# Tuning a nanobody against an NTF2 fold immunity protein

Start with a glutamate on one of the target's helices: the nanobody's CDR2 loop gathers around it, offering backbone hydrogen bonds and an arginine. The target is an NTF2 fold immunity protein domain-containing protein from Pseudomonas entomophila.

Target: MSAVDTLKGFLEAMLAWEVSLNSKKRSSDYKENSDSRDQINKGARKELAAIFDKFLTERAVAGLGKAKMDALGTGRPPEYEQEILADTLTPEGKGMSVETLRDKGLKQRLKYVFVESPEGPRLNELYIFRGEQVGWARRSSV

Starting nanobody: QVQLQESGGGLVQAGGSLRLSCAASGNISSFYVMGWYRQAPGKEREFVAAIARTGFAIYADSVKGRFTISRDNAKNTVYLQMNSLKPEDTAVYYCASGSEKYWGQGTQVTVSS

Co-folded model of the target and the binder:
Amino acid sequence: MSAVDTLKGFLEAMLAWEVSLNSKKRSSDYKENSDSRDQINKGARKELAAIFDKFLTERAVAGLGKAKMDALGTGRPPEYEQEILADTLTPEGKGMSVETLRDKGLKQRLKYVFVESPEGPRLNELYIFRGEQVGWARRSSV
Amino acid sequence: QVQLQESGGGLVQAGGSLRLSCAASGNISSFYVMGWYRQAPGKEREFVAAIARTGFAIYADSVKGRFTISRDNAKNTVYLQMNSLKPEDTAVYYCASGSEKYWGQGTQVTVSS
């Protein structure tokens, strides 16, 4: 399975997770009842853990994944609805990288860096393009 | 424009089963993730299930183990198999795109005791 195929699976799993949690965040139970909010967040973290176990390296789980689990950020429009730029697939370090475009009013370029594992490519690092003067900035969260 | 059409609702006794369908048309790229939602009288619309094109699915806790979401990518149709139905599942069920930009008109599910 290529890094592009792995990225497609990861983004679609994250998007399904985001749709679910985003809907729950709009409920009055989430907004007005701290016990309900805590239970919803606990479930959302359990779902993320399952996604990360499948798609991330152990290093990425401890960094990128943990930051996401701590924050539980979601967007409208969704953050994980991204266009994969398959033509950008290229060797990087000991693995492969591939870029996406995300439309948040302005187009954002993201770069996903994968390393090989016995289960196939796994996400290890994520970057966002900050323009020609800055270049790629490493992301602390997925 | 994207159009969503639900079908398969109806009246069923508690413990029974129903299968809802959502046929999507228009811009197929809008259907990376599809979801089912429901709204009971006097309550807020709530999430039921979502499915990615790859088949990855997420469920609300209240329906987990009883409901199964599935997808026919060739037909761009999403299904909700509802088993072991309870009166609490009575609601109008809506299909929506993952962005929530496109919604169907809803289909009534009524579960009698």

Every structure and effect here is computed by a prediction model rather than measured. Numbering is sequential along each chain, with no antibody scheme.

That glutamate is target E12, met by binder A52, R53 and T54. Binder V33, F56 and I58 cover the mostly nonpolar surface around target A16. Binder E100 pairs with target R26 and R76, while the binder's framework residues F47 and E44 reach target S20, S23 and S28.

## Candidate 1: V33D/A50V/G98S

My guess is that V33D/A50V/G98S greatly weakens predicted binding. No reliable complex emerges. Binder V33 normally rests against target L15 and A16, where burying an aspartate should be costly, though the other substitutions may contribute.

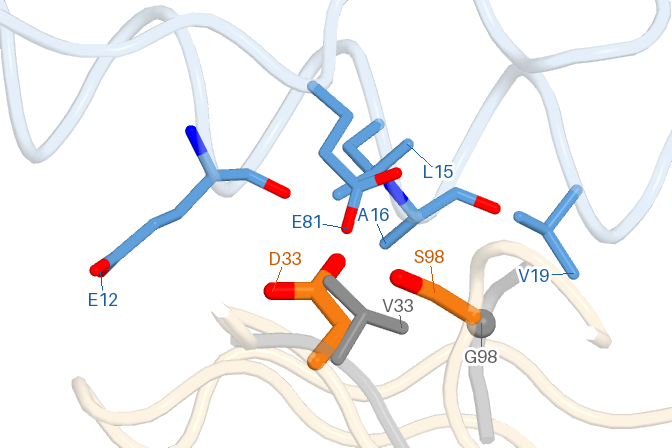
V33D and G98S near target L15, A16 and V19, with old side chains gray, new ones orange and target residues blue. The close-ups each come from a single predicted structure, whose polar contacts are dashed; the discussion ignores those that don't recur across predictions.

## Candidate 2: R53V/F56L/E100G

Carrying R53V/F56L/E100G, the nanobody is predicted to be a far weaker binder than the starting design. Its placement is uncertain. The substitutions remove the charges that pair with target E12, R26 and R76, along with the ring covering target A13, A16 and I51. Any of these losses could matter.

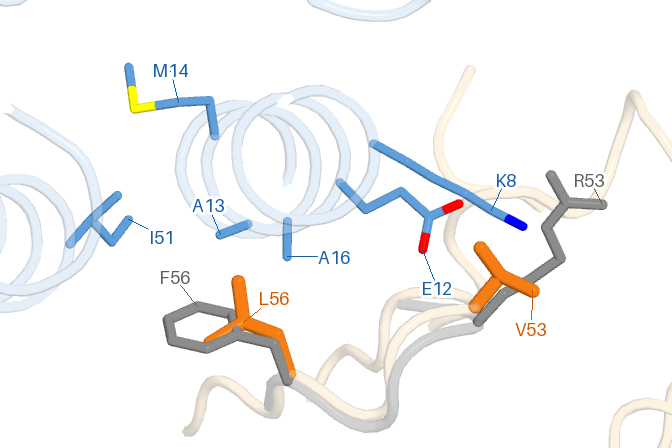
F56L and R53V, overlaid on the earlier pose, near target E12, A13 and I51.

## Candidate 3: S30R/Y32R/S99N

If the binder is given S30R/Y32R/S99N, it is expected to bind far better, and this becomes the current lead. Binder Y32 only grazes the surface, whereas R32 lies against target E12 and L15 and hydrogen-bonds to the backbone of target Q82. A long, positive side chain plausibly suits this acidic neighborhood.

Binder R30 and N99 make no consistent contact. Elsewhere, binder F47 gains contact with target K24, and binder K64 pairs with target E47. Position 32 is the tempting explanation, but it isn't isolated.

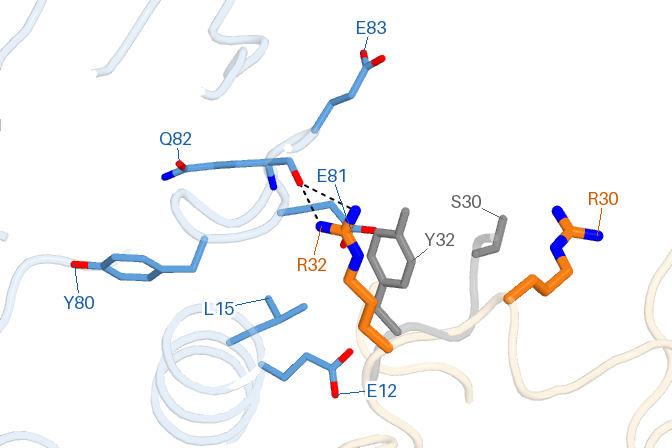
Y32R and S30R, shown with target E12, L15, E81 and Q82.

## Candidate 4: R32K/A57T

As for R32K/A57T, the binder ends up with better predicted binding, so both join the current lead. Binder K32 keeps the arginine's contacts and adds a salt bridge to target E81, perhaps because its compact charged tip fits there more easily. Binder T57, like the alanine, has no lasting contact. Binder T54 also settles against target E12, while binder F47 lets go of target K24.

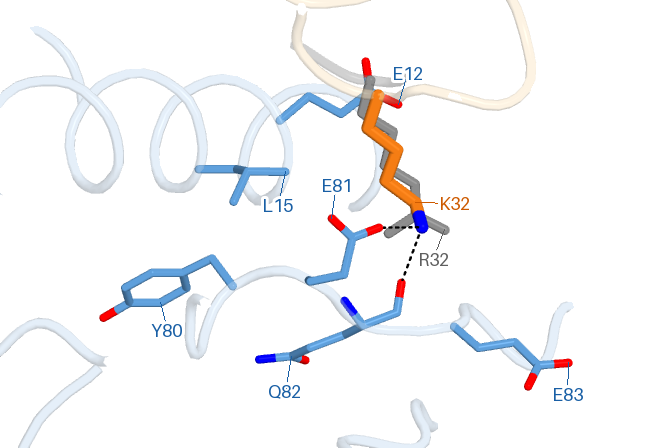
R32K beside target E12, L15, E81 and Q82.

## Candidate 5: R53K/Y59H/E100L

With R53K/Y59H/E100L, the modelled complex forms much less readily than with the current lead. Binder K53 keeps the backbone hydrogen bond to target E12 but drops the salt bridge, and leucine cannot pair with target R26 and R76. Binder K32 also loses its bridge to target E81, while position 59 stays peripheral. Lost charge pairing is the likely cause.

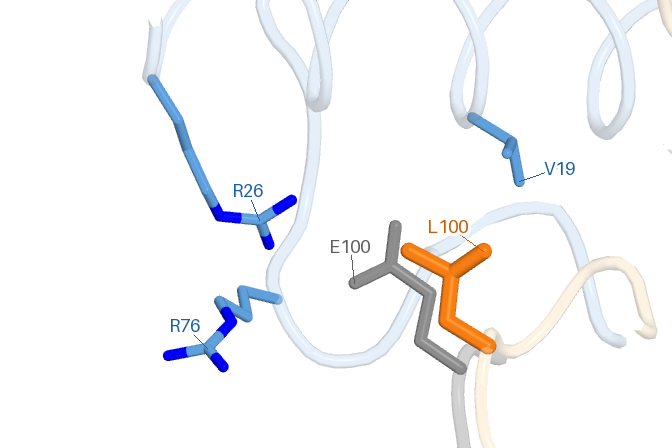
E100L beside target V19, R26 and R76.

## Candidate 6: T54N/F56Y/Y59P

Here is the call for T54N/F56Y/Y59P: predicted binding is sharply down. Binder N54 gains a hydrogen bond to the backbone of target G9, but binder Y56 loses target A16 and I51, suggesting that the hydroxyl suits this patch poorly. Binder P59 only skims the target and may distort its own strand. Binder R53 also loses its backbone hydrogen bond to target E12.

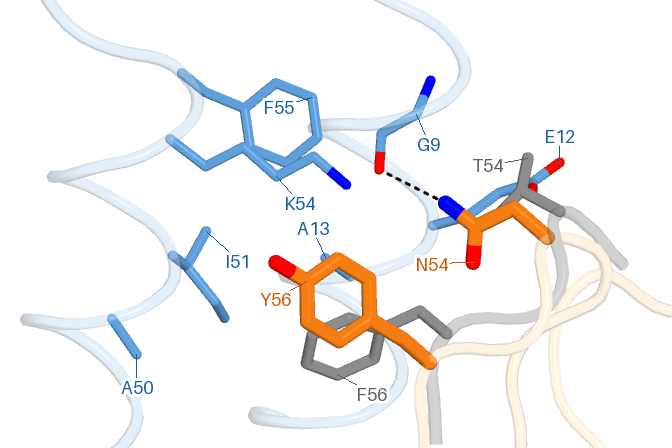
F56Y and T54N near target G9, E12, A13 and I51.

## Candidate 7: A52S/F56I

My reading is that A52S/F56I greatly weakens modelled binding. Binder S52 still meets target E12, but binder I56 reaches only target A13, apparently lacking the ring's span to A16 and I51. The bridge from binder K32 to target E81 disappears too.

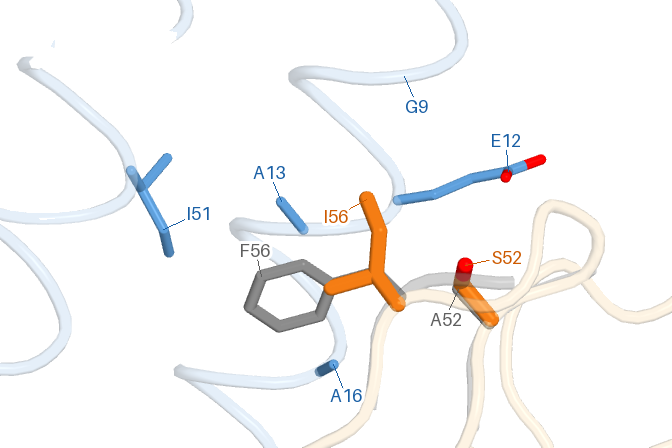
F56I and A52S near target E12, A13, A16 and I51.

## Candidate 8: K32T/V33M/R53H

Carrying K32T/V33M/R53H, the nanobody is predicted to bind far more weakly than the current lead. It shifts on the target, with binder M33 reaching target V19 and E81 while binder T32 and H53 hardly engage. Binder positions 52 to 54 lose their hold on target E12, and the new contacts apparently cannot compensate.

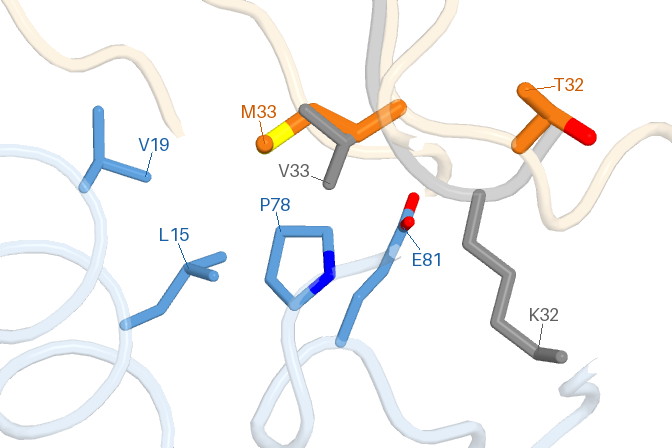
V33M and K32T near target L15, V19 and E81, with the old binder overlaid on the new pose.

## Candidate 9: R53P/E100R

Give the binder R53P/E100R and it is expected to bind far worse. There is no dependable structure to inspect. Proline lacks both the charge and the backbone NH that could serve target E12, and binder R100 would face the like charges of target R26 and R76.

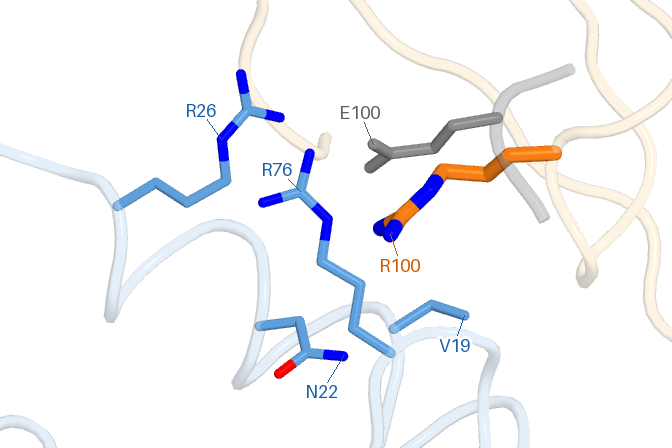
E100R near target N22, R26 and R76.

## Candidate 10: F56H/G98R

As for F56H/G98R, predicted binding ends up much worse. The smaller, more polar binder H56 keeps target A13 and I51 but loses A16. Binder R98 gains a salt bridge to target E81, while binder E100 loses its own to target R76. A new charge pair doesn't guarantee a net gain.

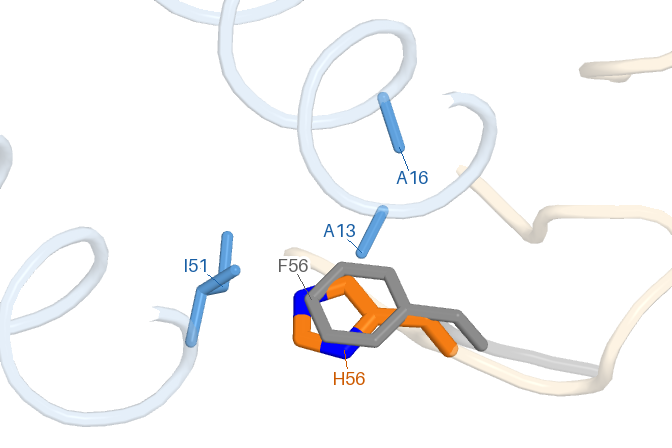
F56H beside target A13, A16 and I51.

## Candidate 11: V33A/E100G

With V33A/E100G, the complex is predicted to form far less readily. Its geometry is unreliable, but trimming these side chains presumably leaves a gap over target L15 and A16 and strands target R26 and R76.

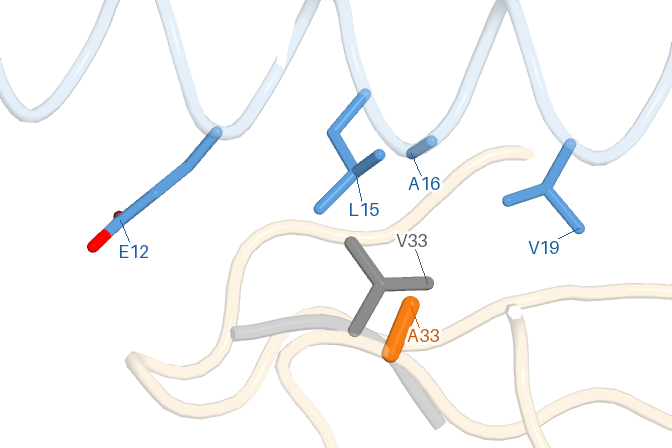
V33A near target L15, A16 and V19.

## Candidate 12: K32Y/V33I/F56G

The call for K32Y/V33I/F56G is that computed binding falls steeply. The nanobody finds no convincing placement. Tyrosine cannot form a salt bridge with target E81, and glycine has nothing to lay against target I51. The milder V33I can't be judged in this company.

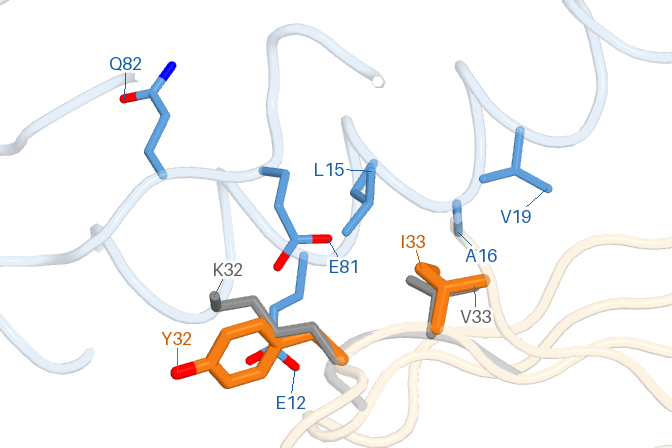
K32Y and V33I, overlaid on the earlier pose, near target L15, A16 and E81.

## Candidate 13: R53V/F56S

I expect R53V/F56S to weaken binding greatly. The predicted arrangement is too uncertain to read, but CDR2 gives up both its charged partner for target E12 and its aromatic cover for the neighboring nonpolar patch.

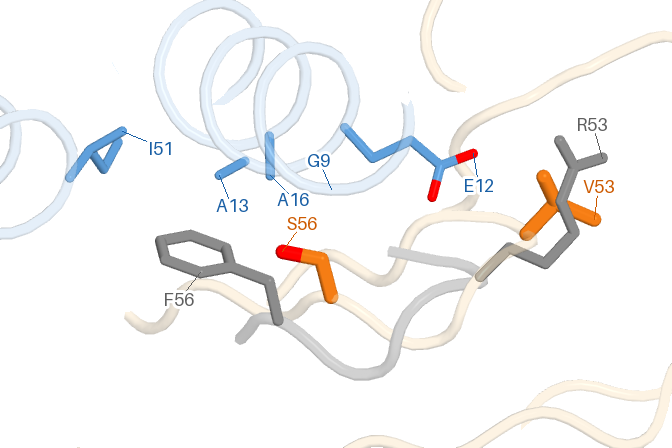
F56S and R53V near target E12, A13, A16 and I51.

## Candidate 14: A52G/R53K/I58V

Carrying A52G/R53K/I58V, the binder is modelled as far weaker than the current lead. Binder G52 scarcely reaches target E12, and K53 again misses the salt bridge there, suggesting that charge alone cannot replace arginine. The shorter binder V58 touches target A16 instead of W17, S20 and E47. Bridges to target E81 and R76 also vanish.

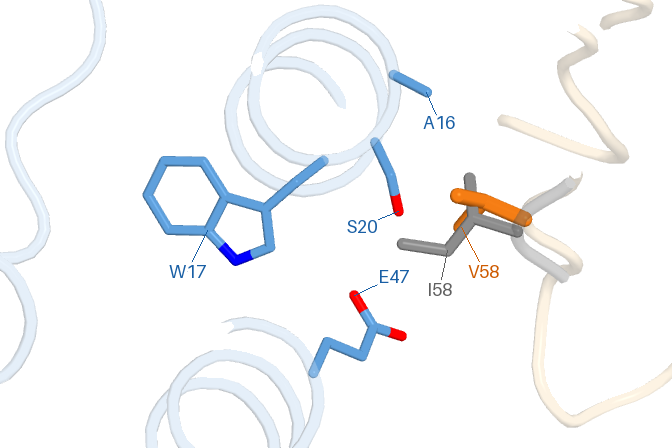
I58V beside target A16, W17, S20 and E47.

## Candidate 15: F56L/I58V/Y59F

If the binder gets F56L/I58V/Y59F, it is predicted to bind much worse. No trustworthy contacts remain to explain why. These substitutions look conservative, but shrinking binder positions 56 and 58 together may leave the target helix poorly covered.

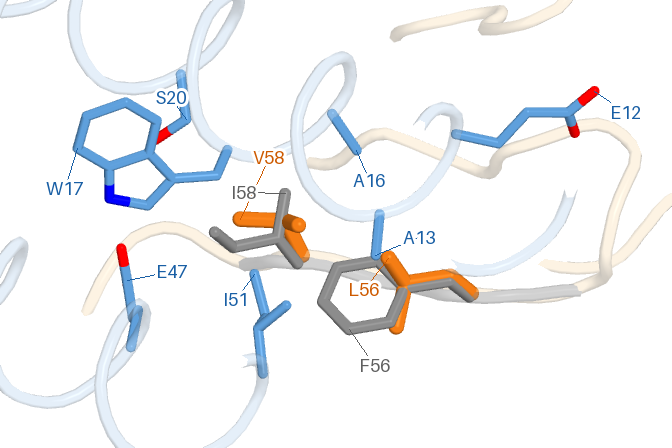
I58V and F56L, overlaid on the earlier pose, near target A16, W17 and I51.

## Candidate 16: K32F/R53I

As for K32F/R53I, modelled binding ends up far worse. No clear binding mode appears. Hydrophobic side chains replace the partners of target E81 and E12, probably a poor trade on such an acidic surface.

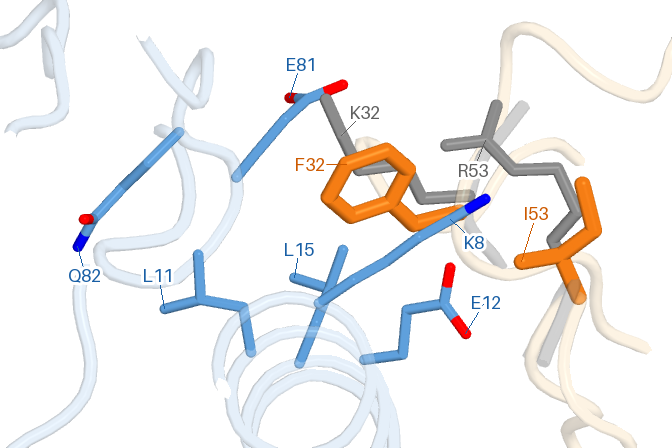
K32F and R53I near target E12, L15 and E81.

## Candidate 17: V33T/R53K/T54A

With V33T/R53K/T54A, the complex is expected to form much less readily. Without a credible structure, I can only suggest causes: a hydroxyl against target L15, lysine's shorter reach toward target E12, and the loss of binder T54's packing against target K8 and E12.

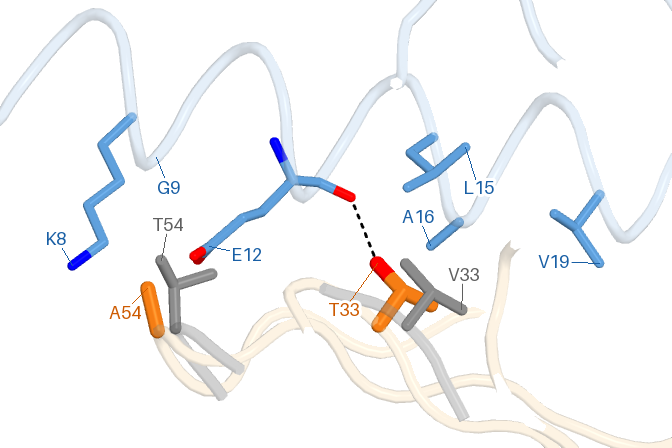
V33T and T54A near target K8, E12, L15 and A16.

## Candidate 18: K32E/F56S

Here is the call for K32E/F56S: predicted binding is far down. Where the nanobody sits is unresolved. Binder E32 would likely repel target E12 and E81, while serine would leave the patch around target A13 uncovered.

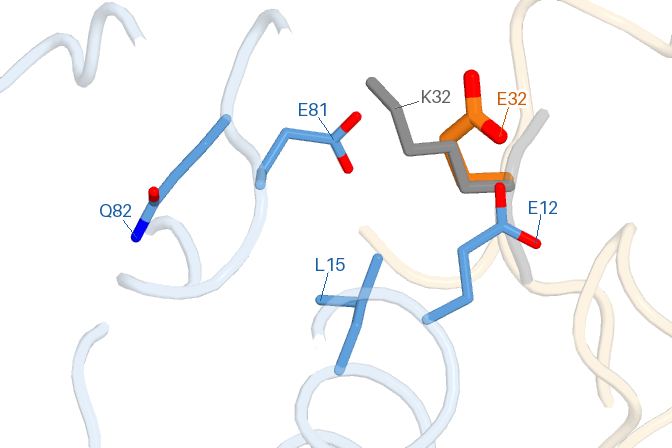
K32E, overlaid on the earlier pose, near target E12, L15, E81 and Q82.

## What this target wants

The best design is candidate 4, which carries S30R/Y32K/A57T/S99N relative to the start. It is predicted to bind far better than the starting nanobody, and its interface is modelled with confidence.

Final nanobody: QVQLQESGGGLVQAGGSLRLSCAASGNISRFKVMGWYRQAPGKEREFVAAIARTGFTIYADSVKGRFTISRDNAKNTVYLQMNSLKPEDTAVYYCASGNEKYWGQGTQVTVSS

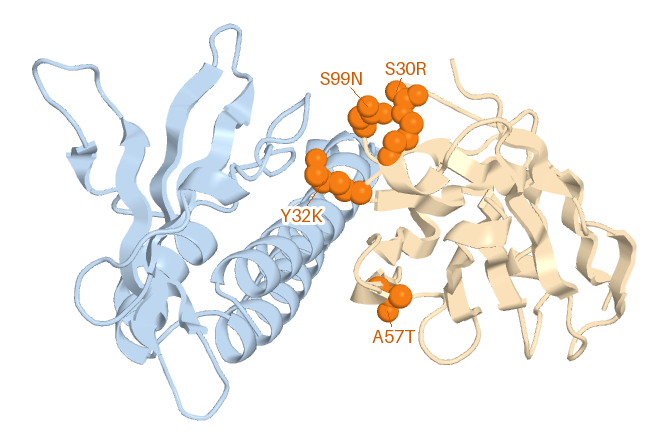
The final complex, with the target pale blue, the binder pale orange and side chains that differ from the start as orange spheres.

The predictions favor matched charges: binder K32 for target E81, binder R53 for target E12, and binder E100 for target R26 and R76. They also favor close nonpolar fit, with binder V33 on target L15 and A16, binder F56 across target A13, A16 and I51, and binder I58 against target W17. Binder A52 and T54 complete the grip on target E12. The framework contacts from binder E44 and F47 are never varied, so their preferences remain open.

Designs fare poorly in the predictions when they neutralize or reverse those charges, put lysine at binder position 53, replace V33 or F56, or shorten I58. Every candidate combines substitutions, so each single-position preference is an inference.